The target is a peptidase M10 metallopeptidase domain-containing protein from the Terrabacteria group.

Target sequence: MKRLLRTLAAGAALSAVAAAPAAASHSWNNYHWARTANPFTLQVGDNVLGDWDTHLRTANGDWSASAVMDTPTVPGTSNRRCSMTAGTAQVCNAKYGNNGWLGLASINLSGSHIMQASAKMNDTYFAGATYNNPNEKLHVMCQEIGHTFGLGHTSEDGSSQNTCMDYFSNTGTAATSTTSTHPNQHDYDQLAAIYSHTDSMSTLASSPATSAGMAGRSDARAYRTQRTDRGNHSEIMEHFSDGTTRITDVLWADGPRPTVDRG

Starting nanobody, numbered sequentially along the chain: DVQLVESGGGLVQAGGSLRLSCAASGFIKDVRLMYWGRQAPGKGREWVSGITRKSDNKAYASSVKGRFTISRDNAKNTLYLQMNNLKPEDTALYYCARSVQVAPKTEYYWGQGTQVTVSS

The two are predicted to dock like this:
């Protein structure tokens, strides 16, 4: 008995297509604070006023649930301009004007090592009806702080991944939603991955010795600036003659945007 | 004043398993971060794994991830390290530690360690 079984190899053998790159790592290009030991402490300077103080402390408490890092809230060393201080992240709020952005996170880099960082909340937009709610404020605060130690975004489609590092907006019909206002386990796992190694030197402040906008970067001019747009965010990369870079993640409000993120 | 005492080390063949324990003399339920480190002969200290107060976050050095599991029992004031699929390069003095955040500093307290030797 010859059964000519044509192998039904059509279709069935294709199910082993390489899985899509899975949950993409949401590191920010593996930018990280240099440290010679784990766990480490990143001082987060409090330069905020009003209800932002509650959101700052909530976000820092959440990020301190990491097994590699602690993010204590400490007295800020900056002002409304939010000048960076070496070895720290400085968080500020002010009416920065009708310039299109809700929030900024900026990091100064030497190679892949973060040397200083800042996060800015723009009260010009957060005082308005669209953005003046505690859930959106907490979401943006948590996200901007997450950028200061090397996290990127989990998704760009505007859906909630229930992490403050997503593109979801707690506005309009979602203003009472508490989704996406805190880190999730994937964020902590990503931090564990980014910080699974140590470095030969440290970029972290060990004391509040030098403070108050002493970073020379604030006076230098970039010789090259690049902008990449992704949904309601942009990345601004600035290159300096000393070989360092500054990268800013911009969260835009609804409405018109400048062609260059300088104000 | 917290004292940390490690136990459970010993000699084991490659591919084997050991479970380390770290007994604390004081309450650890309020200690945010505890961790294991190790020191191989002729090398500096190496962080191995960390765990938070409620065990809701854990982290591992890339060299041990997938093989080692950290846990803590706050009621028993004890930290654990389950070590599976041991390799000769895991041979080291293993110590447990805790950190104390006193901004802007972090201070570290550690035990004397327990020896783990992995034969090939």
């Amino acid at each position: 008995m010859k059964r000519l079984l044509r192998t039904l190899a059509a279709g069935a053998a294709l199910s082993a297509v390489a899985a899509a790159p899975a949950a993409a790592s949401h590191s920010w290009n593996n930018y990280h604070w240099a440290r010679t030991a784990n766990p480490f402490t990143l001082q987060v300077g409090d330069n905020v006023l009003g209800d932002w103080d509650t959101h700052l402390r909530t976000a820092n408490g959440d990020w301190s649930a990491s097994a590699v890092m602690d993010t204590p809230t400490v007295p800020g060393t900056s002002n409304r301009r939010c000048s960076m201080t070496a070895g720290t992240a400085q968080v500020c709020n002010a009416k920065y004007g009708n310039n299109g952005w809700l929030g900024l996170a900026s990091i100064n880099l030497s190679g892949s090592h973060i040397m200083q960082a800042s996060a800015k909340m723009n009260d010009t937009y957060f005082a308005g009806a669209t953005y003046n709610n505690p859930n959106e404020k907490l979401h943006v605060m948590c996200q901007e702080i997450g950028h200061t130690f090397g996290l990127g975004h989990t998704s760009e489609d505007g859906s909630s991944q229930n992490t403050c590092m997503d593109y979801f907006s707690n506005t309009g019909t979602a203003a009472t939603s508490t989704t996406s206002t805190h880190p999730n386990q994937h964020d902590y796992d990503q931090l564990a991955a980014i910080y699974s190694h140590t470095d030969s030197m440290s970029t972290l402040a060990s004391s509040p010795a030098t403070s108050a906008g002493m970073a020379g970067r604030s006076d230098a001019r970039a010789y090259r600036t690049q902008r990449t747009d992704r949904g309601n965010h942009s990345e601004i990369m600035e290159h300096f003659s000393d070989g360092t870079t500054r990268i800013t993640d911009v969260l835009w409000a609804d409405g018109p945007r400048p062609t260059v993120d300088r104000g | 004043d917290v004292q940390l005492v490690e136990s459970g080390g010993g000699l084991v063949q490659a591919g084997g398993s050991l479970r380390l324990s770290c007994a604390a003399s004081g309450f650890i339920k309020d200690v945010r971060l505890m961790y294991w480190g190790r020191q191989a002969p002729g090398k500096g200290r190496e962080w191995v794994s960390g765990i938070t107060r409620k065990s809701d976050n854990k982290a591992y050095a890339s060299s041990v991830k997938g093989r080692f599991t950290i846990s803590r029992d706050n009621a028993k004031n004890t930290l654990y390290l389950q070590m599976n699929n041991l390799k000769p390069e895991d041979t080291a003095l293993y110590y447990c530690a805790r950190s104390v955040q006193v901004a802007p500093k972090t201070e570290y307290y550690w035990g004397q360690g327990t020896q783990v030797t992995v034969s090939s």

All structures, and all verdicts on whether binding rises, falls or holds, are computed rather than measured.

## Step 1: Tyr108

Q: The starting binder has no reliably modelled pose, so its contacts are unknown. Where does changing CDR3 tyrosine 108 to histidine land it?

A: Far above the start in predicted binding, and this becomes the working design. His108 rests against target Pro39, where the smaller ring may fit more easily.

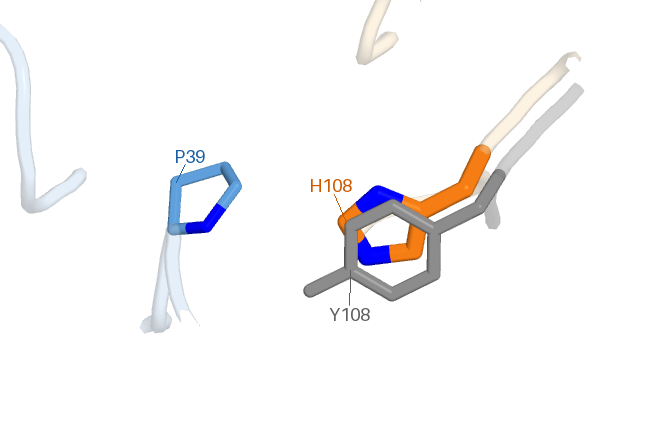
Tyrosine 108 to histidine beside target Pro39, with the old side chain gray, the new one orange and the target blue. Here and below, any dashes link polar atoms that lie close in one sampled model; only those that persist from model to model count as bonds in the text.

## Step 2: Gln101

Q: CDR3's Gln101 lies against target Pro72. Is binding diminished by changing glutamine 101 to arginine?

A: Yes, predicted binding is diminished. Arg101 keeps that contact and adds a salt bridge to target Asp70 and a hydrogen bond to Ser64, but binder Trp47 leaves target Ser196. Accommodating the longer side chain may shift the binder.

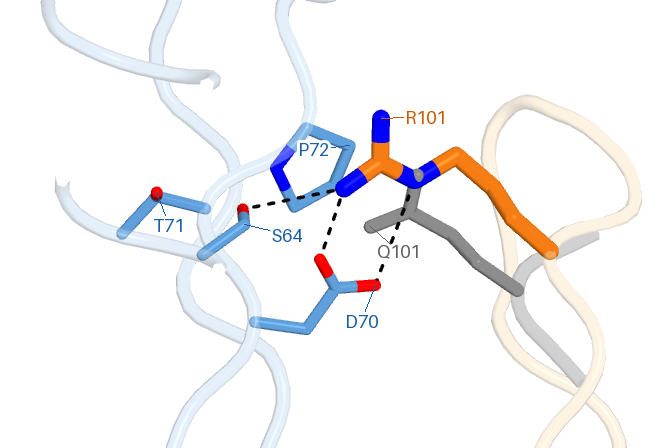
Glutamine 101 to arginine, with target Ser64, Asp70 and Pro72.

## Step 3: Asn57 and Gln101

Q: CDR2's Asn57 hydrogen-bonds to the target's Ala65 backbone and Gln185 and leans on Tyr188, while binder Gln101 meets target Pro72. What does changing asparagine 57 to serine and glutamine 101 to arginine do to affinity?

A: It reduces predicted affinity. Arg101 again reaches target Asp70 and Pro72, but Ser57, probably too short, loses both hydrogen bonds. Arginine was unfavorable alone, so serine's share is uncertain.

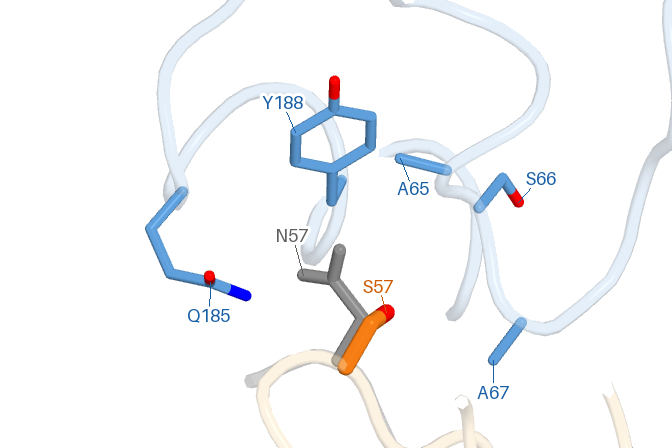
Asparagine 57 to serine, with target Ala65, Gln185 and Tyr188.

## Step 4: Asn57 and Lys58

Q: Next to the hydrogen-bonded Asn57, binder Lys58 grazes target Ala67 and Ala192. How would you describe the impact of asparagine 57 to serine with lysine 58 to threonine?

A: Strongly negative, by prediction. Both new residues only brush the target, and binder Trp47 loses target Ser196. CDR3 gains contacts with target Thr41, Ser207 and Pro208, which apparently cannot make up for the losses.

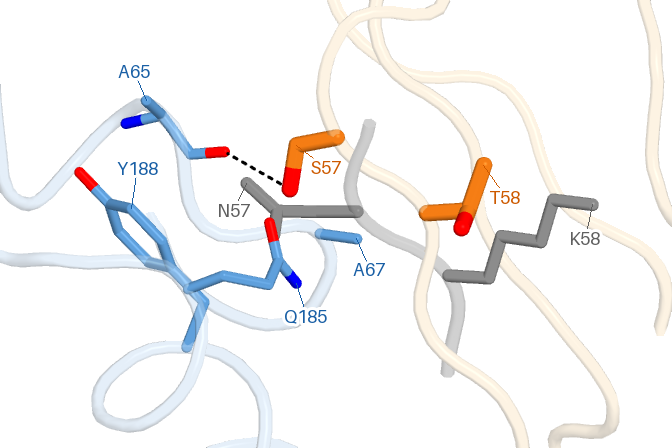
Asparagine 57 to serine and lysine 58 to threonine, with target Ala65, Ala67, Gln185 and Tyr188.

## Step 5: Gly50

Q: CDR2's Gly50 sits just within reach of target Ala67. Is glycine 50 to lysine an upgrade?

A: No, a large predicted downgrade, with no dependable pose. There is probably no room here for a long, charged side chain.

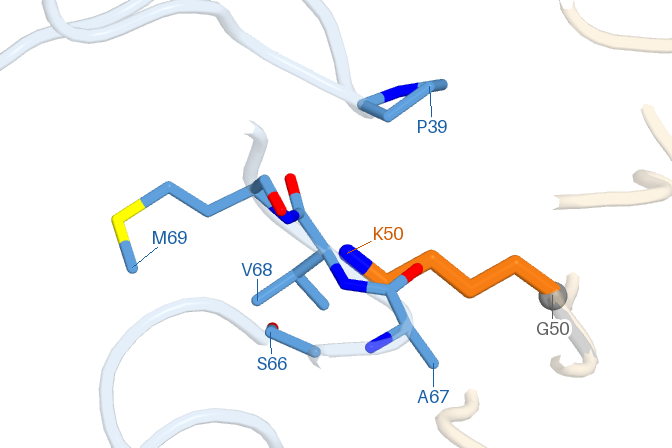
Glycine 50 to lysine, laid onto the earlier pose near target Pro39, Ala67 and Val68.

## Step 6: Asn57 and Ser99

Q: Binder Asn57 bonds to target Ala65 and Gln185, and CDR3's Ser99 skims target Pro39. Is asparagine 57 to aspartate with serine 99 to asparagine predicted to strengthen or weaken binding?

A: It is predicted to weaken it greatly. Asn99 gains a hydrogen bond to target Asp70, but Asp57 keeps only the Gln185 bond, and binder Trp47 loses target Ser196. Aspartate cannot donate a hydrogen bond to a backbone carbonyl, which may explain part of the drop.

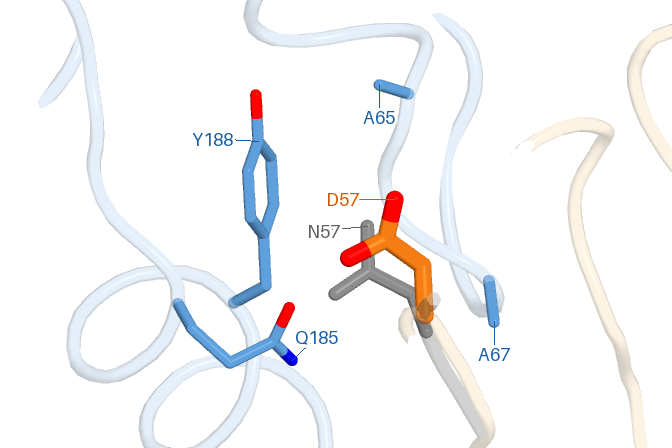
Asparagine 57 to aspartate, with target Ala65, Gln185 and Tyr188.

## Step 7: Thr106

Q: CDR3's Thr106 hydrogen-bonds to target Thr41. Where does threonine 106 to tyrosine land relative to the working design?

A: Below it in predicted binding. Tyr106 trades that bond for packing against target Asp70. Binder Pro104 gains target Pro208, but binder Trp47 and Gln101 lose target Ser196 and Pro72, suggesting that the bulky ring displaces the interface.

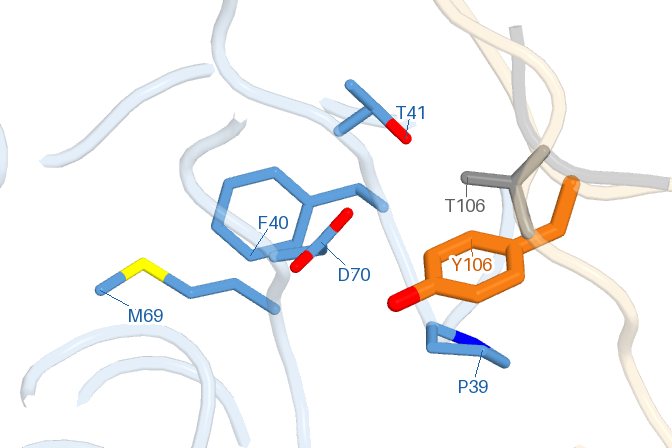
Threonine 106 to tyrosine, with target Pro39, Thr41 and Asp70.

## Step 8: Ala59

Q: CDR2's Ala59 nestles against Ala192 in a target helix. Is binding diminished by changing alanine 59 to methionine?

A: Yes, predicted binding falls sharply, and no trustworthy pose emerges. So close to the helix, a methyl group likely fits where methionine cannot.

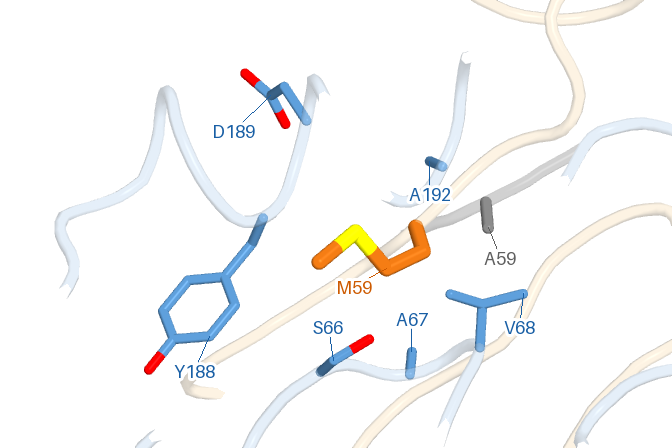
Alanine 59 to methionine, with target Val68, Tyr188 and Ala192.

## Step 9: Arg32 and Ser99

Q: CDR1's Arg32 forms a salt bridge with target Asp70 and hydrogen bonds to the Ser64 and Ser66 backbone. Binder Ser99 grazes target Pro39. What does arginine 32 to histidine with serine 99 to glycine do to affinity?

A: It greatly reduces computed affinity. His32 keeps only the Ser64 bond, and Gly99 makes no lasting contact. Losing arginine's reach and charge is the likely cause, though glycine may also loosen CDR3.

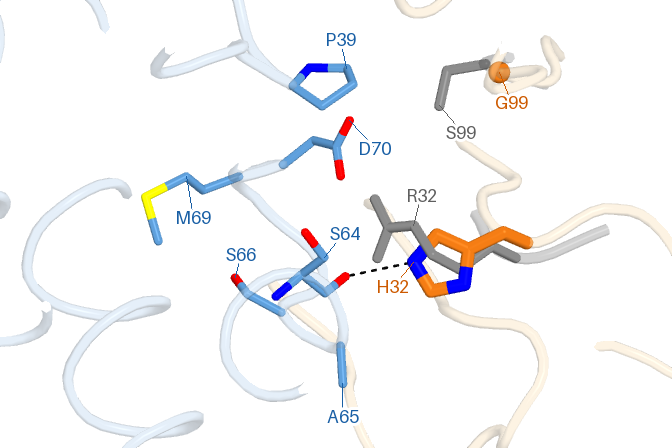
Arginine 32 to histidine and serine 99 to glycine, with target Pro39, Ser64, Ser66 and Asp70.

## Step 10: Asn57

Q: Binder Asn57 links to target Ala65, Gln185 and Tyr188. How would you describe the impact of asparagine 57 to isoleucine alone?

A: Negative, according to the prediction. Ile57 lies against target Ala65, Ala67 and Tyr188, and binder Pro104 gains target Ser207 and Pro208. Both hydrogen bonds are gone, however, and nonpolar packing seems a poor substitute.

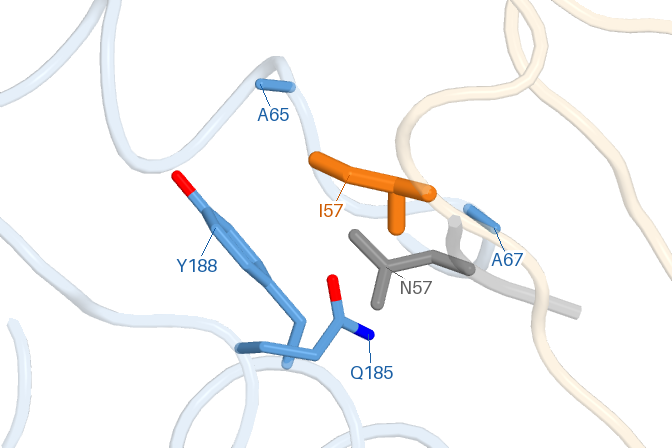
Asparagine 57 to isoleucine, with target Ala65, Ala67, Gln185 and Tyr188.

## Step 11: Pro104

Q: CDR3's Pro104 rests on target Gln43. Is proline 104 to tyrosine an upgrade?

A: Yes, a predicted upgrade, and it joins His108 in the working design. Tyr104 keeps Gln43 and extends to target Ser206, Ser207 and Pro208, so the broad ring probably helps by covering this loop. Binder Arg32 and Thr106 gain hydrogen bonds to the target backbone at Met69 and Thr41, and binder Ser99 settles on target Pro39. The binder's Asp56 backbone loses its bond to target Gln185.

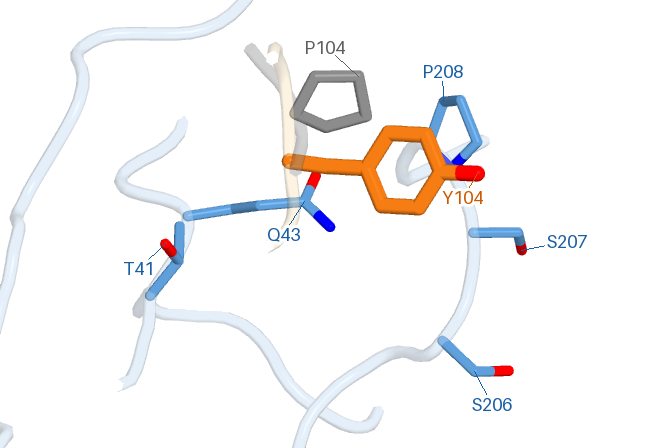
Proline 104 to tyrosine, with target Gln43, Ser206, Ser207 and Pro208.

## Step 12: Leu33 and Asp56

Q: CDR1's Leu33 contacts target Pro39 and Ala67, while CDR2's Asp56 brushes target Gln185. Is leucine 33 to isoleucine with aspartate 56 to serine predicted to strengthen or weaken binding?

A: It is predicted to strengthen it, and both replacements enter the working design. The contacts are unchanged and do not explain the gain, nor can either replacement be credited alone.

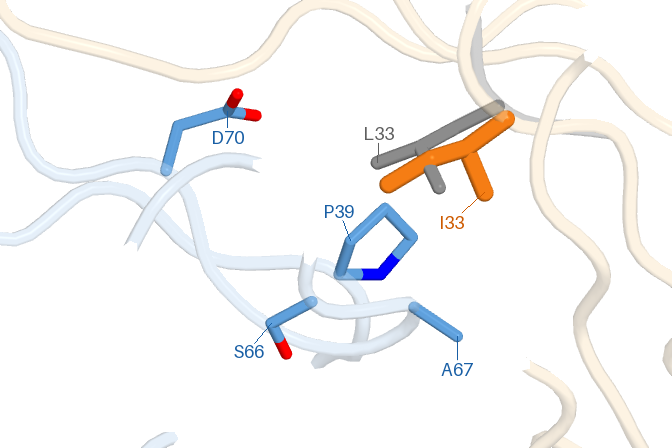
Leucine 33 to isoleucine, with target Pro39 and Ala67.

## Step 13: Ile33 and Ser56

Q: Binder Ile33 sits against target Pro39 and Ala67, and binder Ser56 skims target Gln185. Where does isoleucine 33 to threonine with serine 56 to glycine land?

A: Far below the working design in predicted binding. Thr33 loses Ala67, and Gly56 has no stable contact. Hydrogen bonds also vanish from binder Arg32 to target Ser66 and Met69, and from binder Asn57 to target Gln185. Less nonpolar bulk, a more flexible CDR2, or both may unsettle these neighbors.

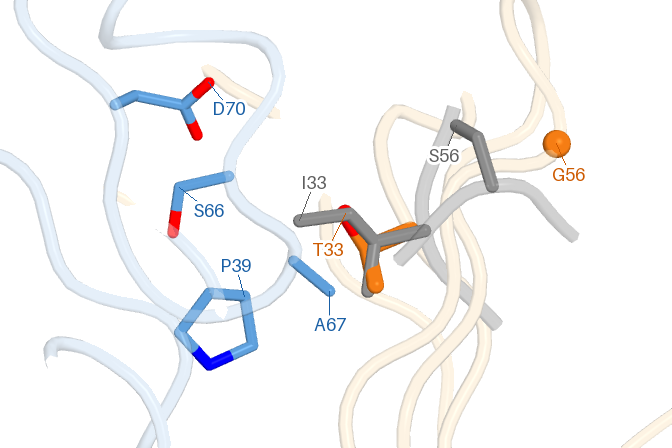
Isoleucine 33 to threonine and serine 56 to glycine, with target Pro39, Ser66 and Ala67.

## Step 14: Gly50

Q: Binder Gly50 lightly touches target Ala67. Is binding diminished by changing glycine 50 to tyrosine?

A: Yes, modelled binding is greatly diminished, and the binder cannot be placed reliably. An uncharged ring fares as poorly as lysine, which points to size as the problem.

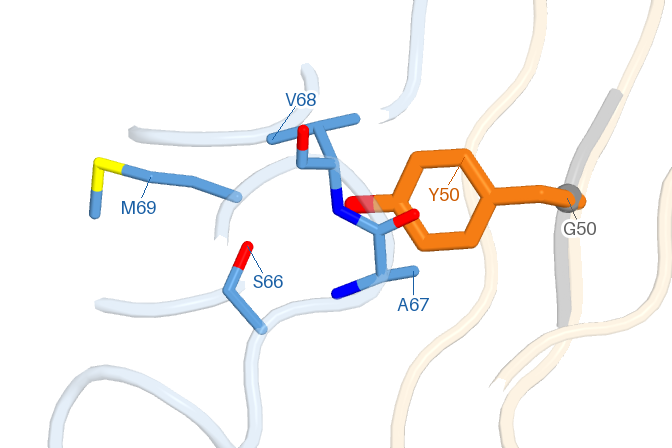
Glycine 50 to tyrosine, laid onto the earlier pose near target Ser66 through Met69.

## Step 15: Tyr35

Q: CDR1's Tyr35 presses against target Pro39. What does tyrosine 35 to tryptophan do to affinity?

A: It lowers expected affinity. Trp35 still meets Pro39, while binder Tyr104 shifts from target Val74 toward Ser206. The larger ring may nudge CDR3, but the contacts give no clear explanation.

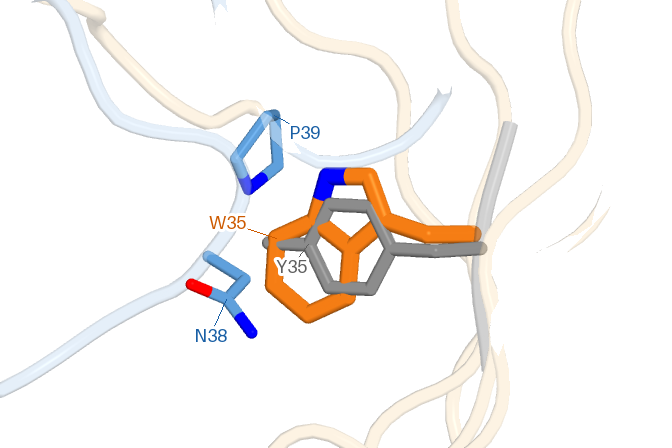
Tyrosine 35 to tryptophan, with target Asn38 and Pro39.

## Step 16: Lys54

Q: CDR2's Lys54 has no persistent contact with the target. How would you describe the impact of lysine 54 to arginine?

A: Negligible, by prediction, and lysine stays. A backbone hydrogen bond between binder Ser62 and target Ser196 is lost, but Arg54 keeps the charge and stays clear of the target, which probably explains the small effect.

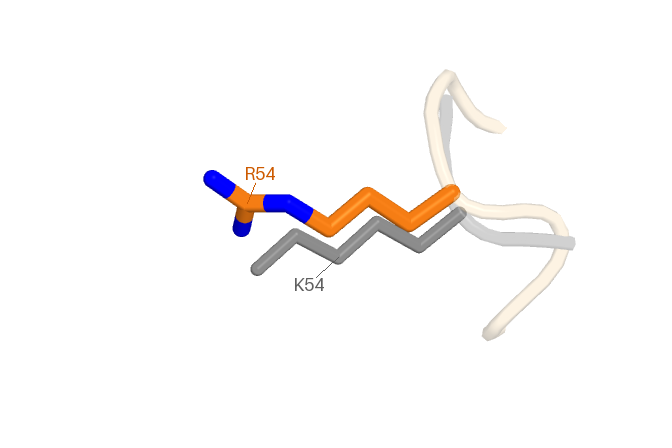
Lysine 54 to arginine, with no target residue near enough to draw.

## Step 17: Lys105

Q: CDR3's Lys105 grazes target Thr41 and Ser206. Is lysine 105 to valine an upgrade?

A: No, more of a predicted sidegrade, and it is not adopted. Val105 sits against Ser206, and the backbone of binder Tyr104 and Thr106 gains hydrogen bonds to target Gln43 and Thr41. Why these bring no net gain is unclear.

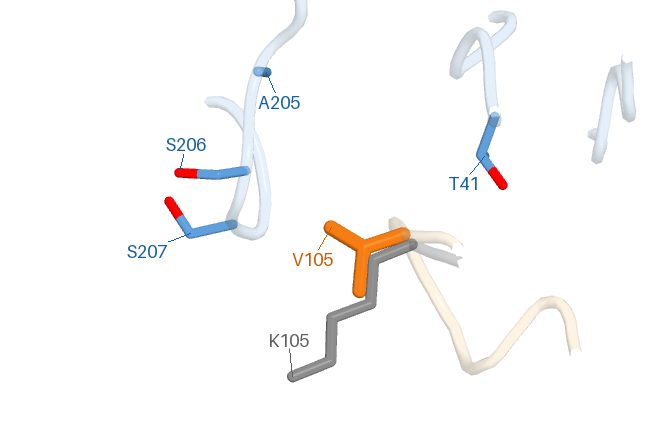
Lysine 105 to valine, with target Thr41 and Ser206.

## What the target wants

The best design, predicted to bind far better than the start, carries leucine 33 to isoleucine, aspartate 56 to serine, proline 104 to tyrosine and tyrosine 108 to histidine.

Final sequence: DVQLVESGGGLVQAGGSLRLSCAASGFIKDVRIMYWGRQAPGKGREWVSGITRKSSNKAYASSVKGRFTISRDNAKNTLYLQMNNLKPEDTALYYCARSVQVAYKTEHYWGQGTQVTVSS

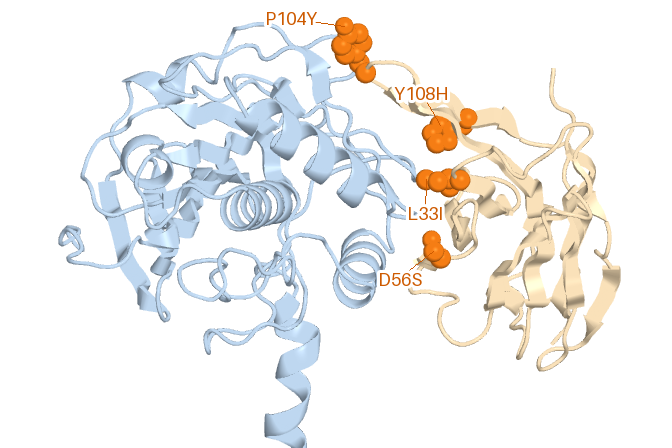
The final complex, with the target pale blue, the binder pale orange and the replaced side chains as orange spheres.

The predictions favor snug packing around target Pro39 by binder Ile33, Tyr35, Ser99, Thr106 and His108, and a broad ring at binder position 104 spanning target Gln43, Val74, Ser207 and Pro208. They also favor well-matched polar groups on the binder: long, positive Arg32 for target Asp70 and the nearby backbone, the Asn57 amide for target Ala65 and Gln185, and small Thr106 for target Thr41. The framework contributes too, with Trp47 and Ser62 meeting target Ser196.

They disfavor bulk at binder positions 50 and 59, larger rings at 35 and 108, tyrosine at 106 and arginine at 101. A new contact, even a salt bridge, need not improve predicted binding when existing contacts are lost along the way.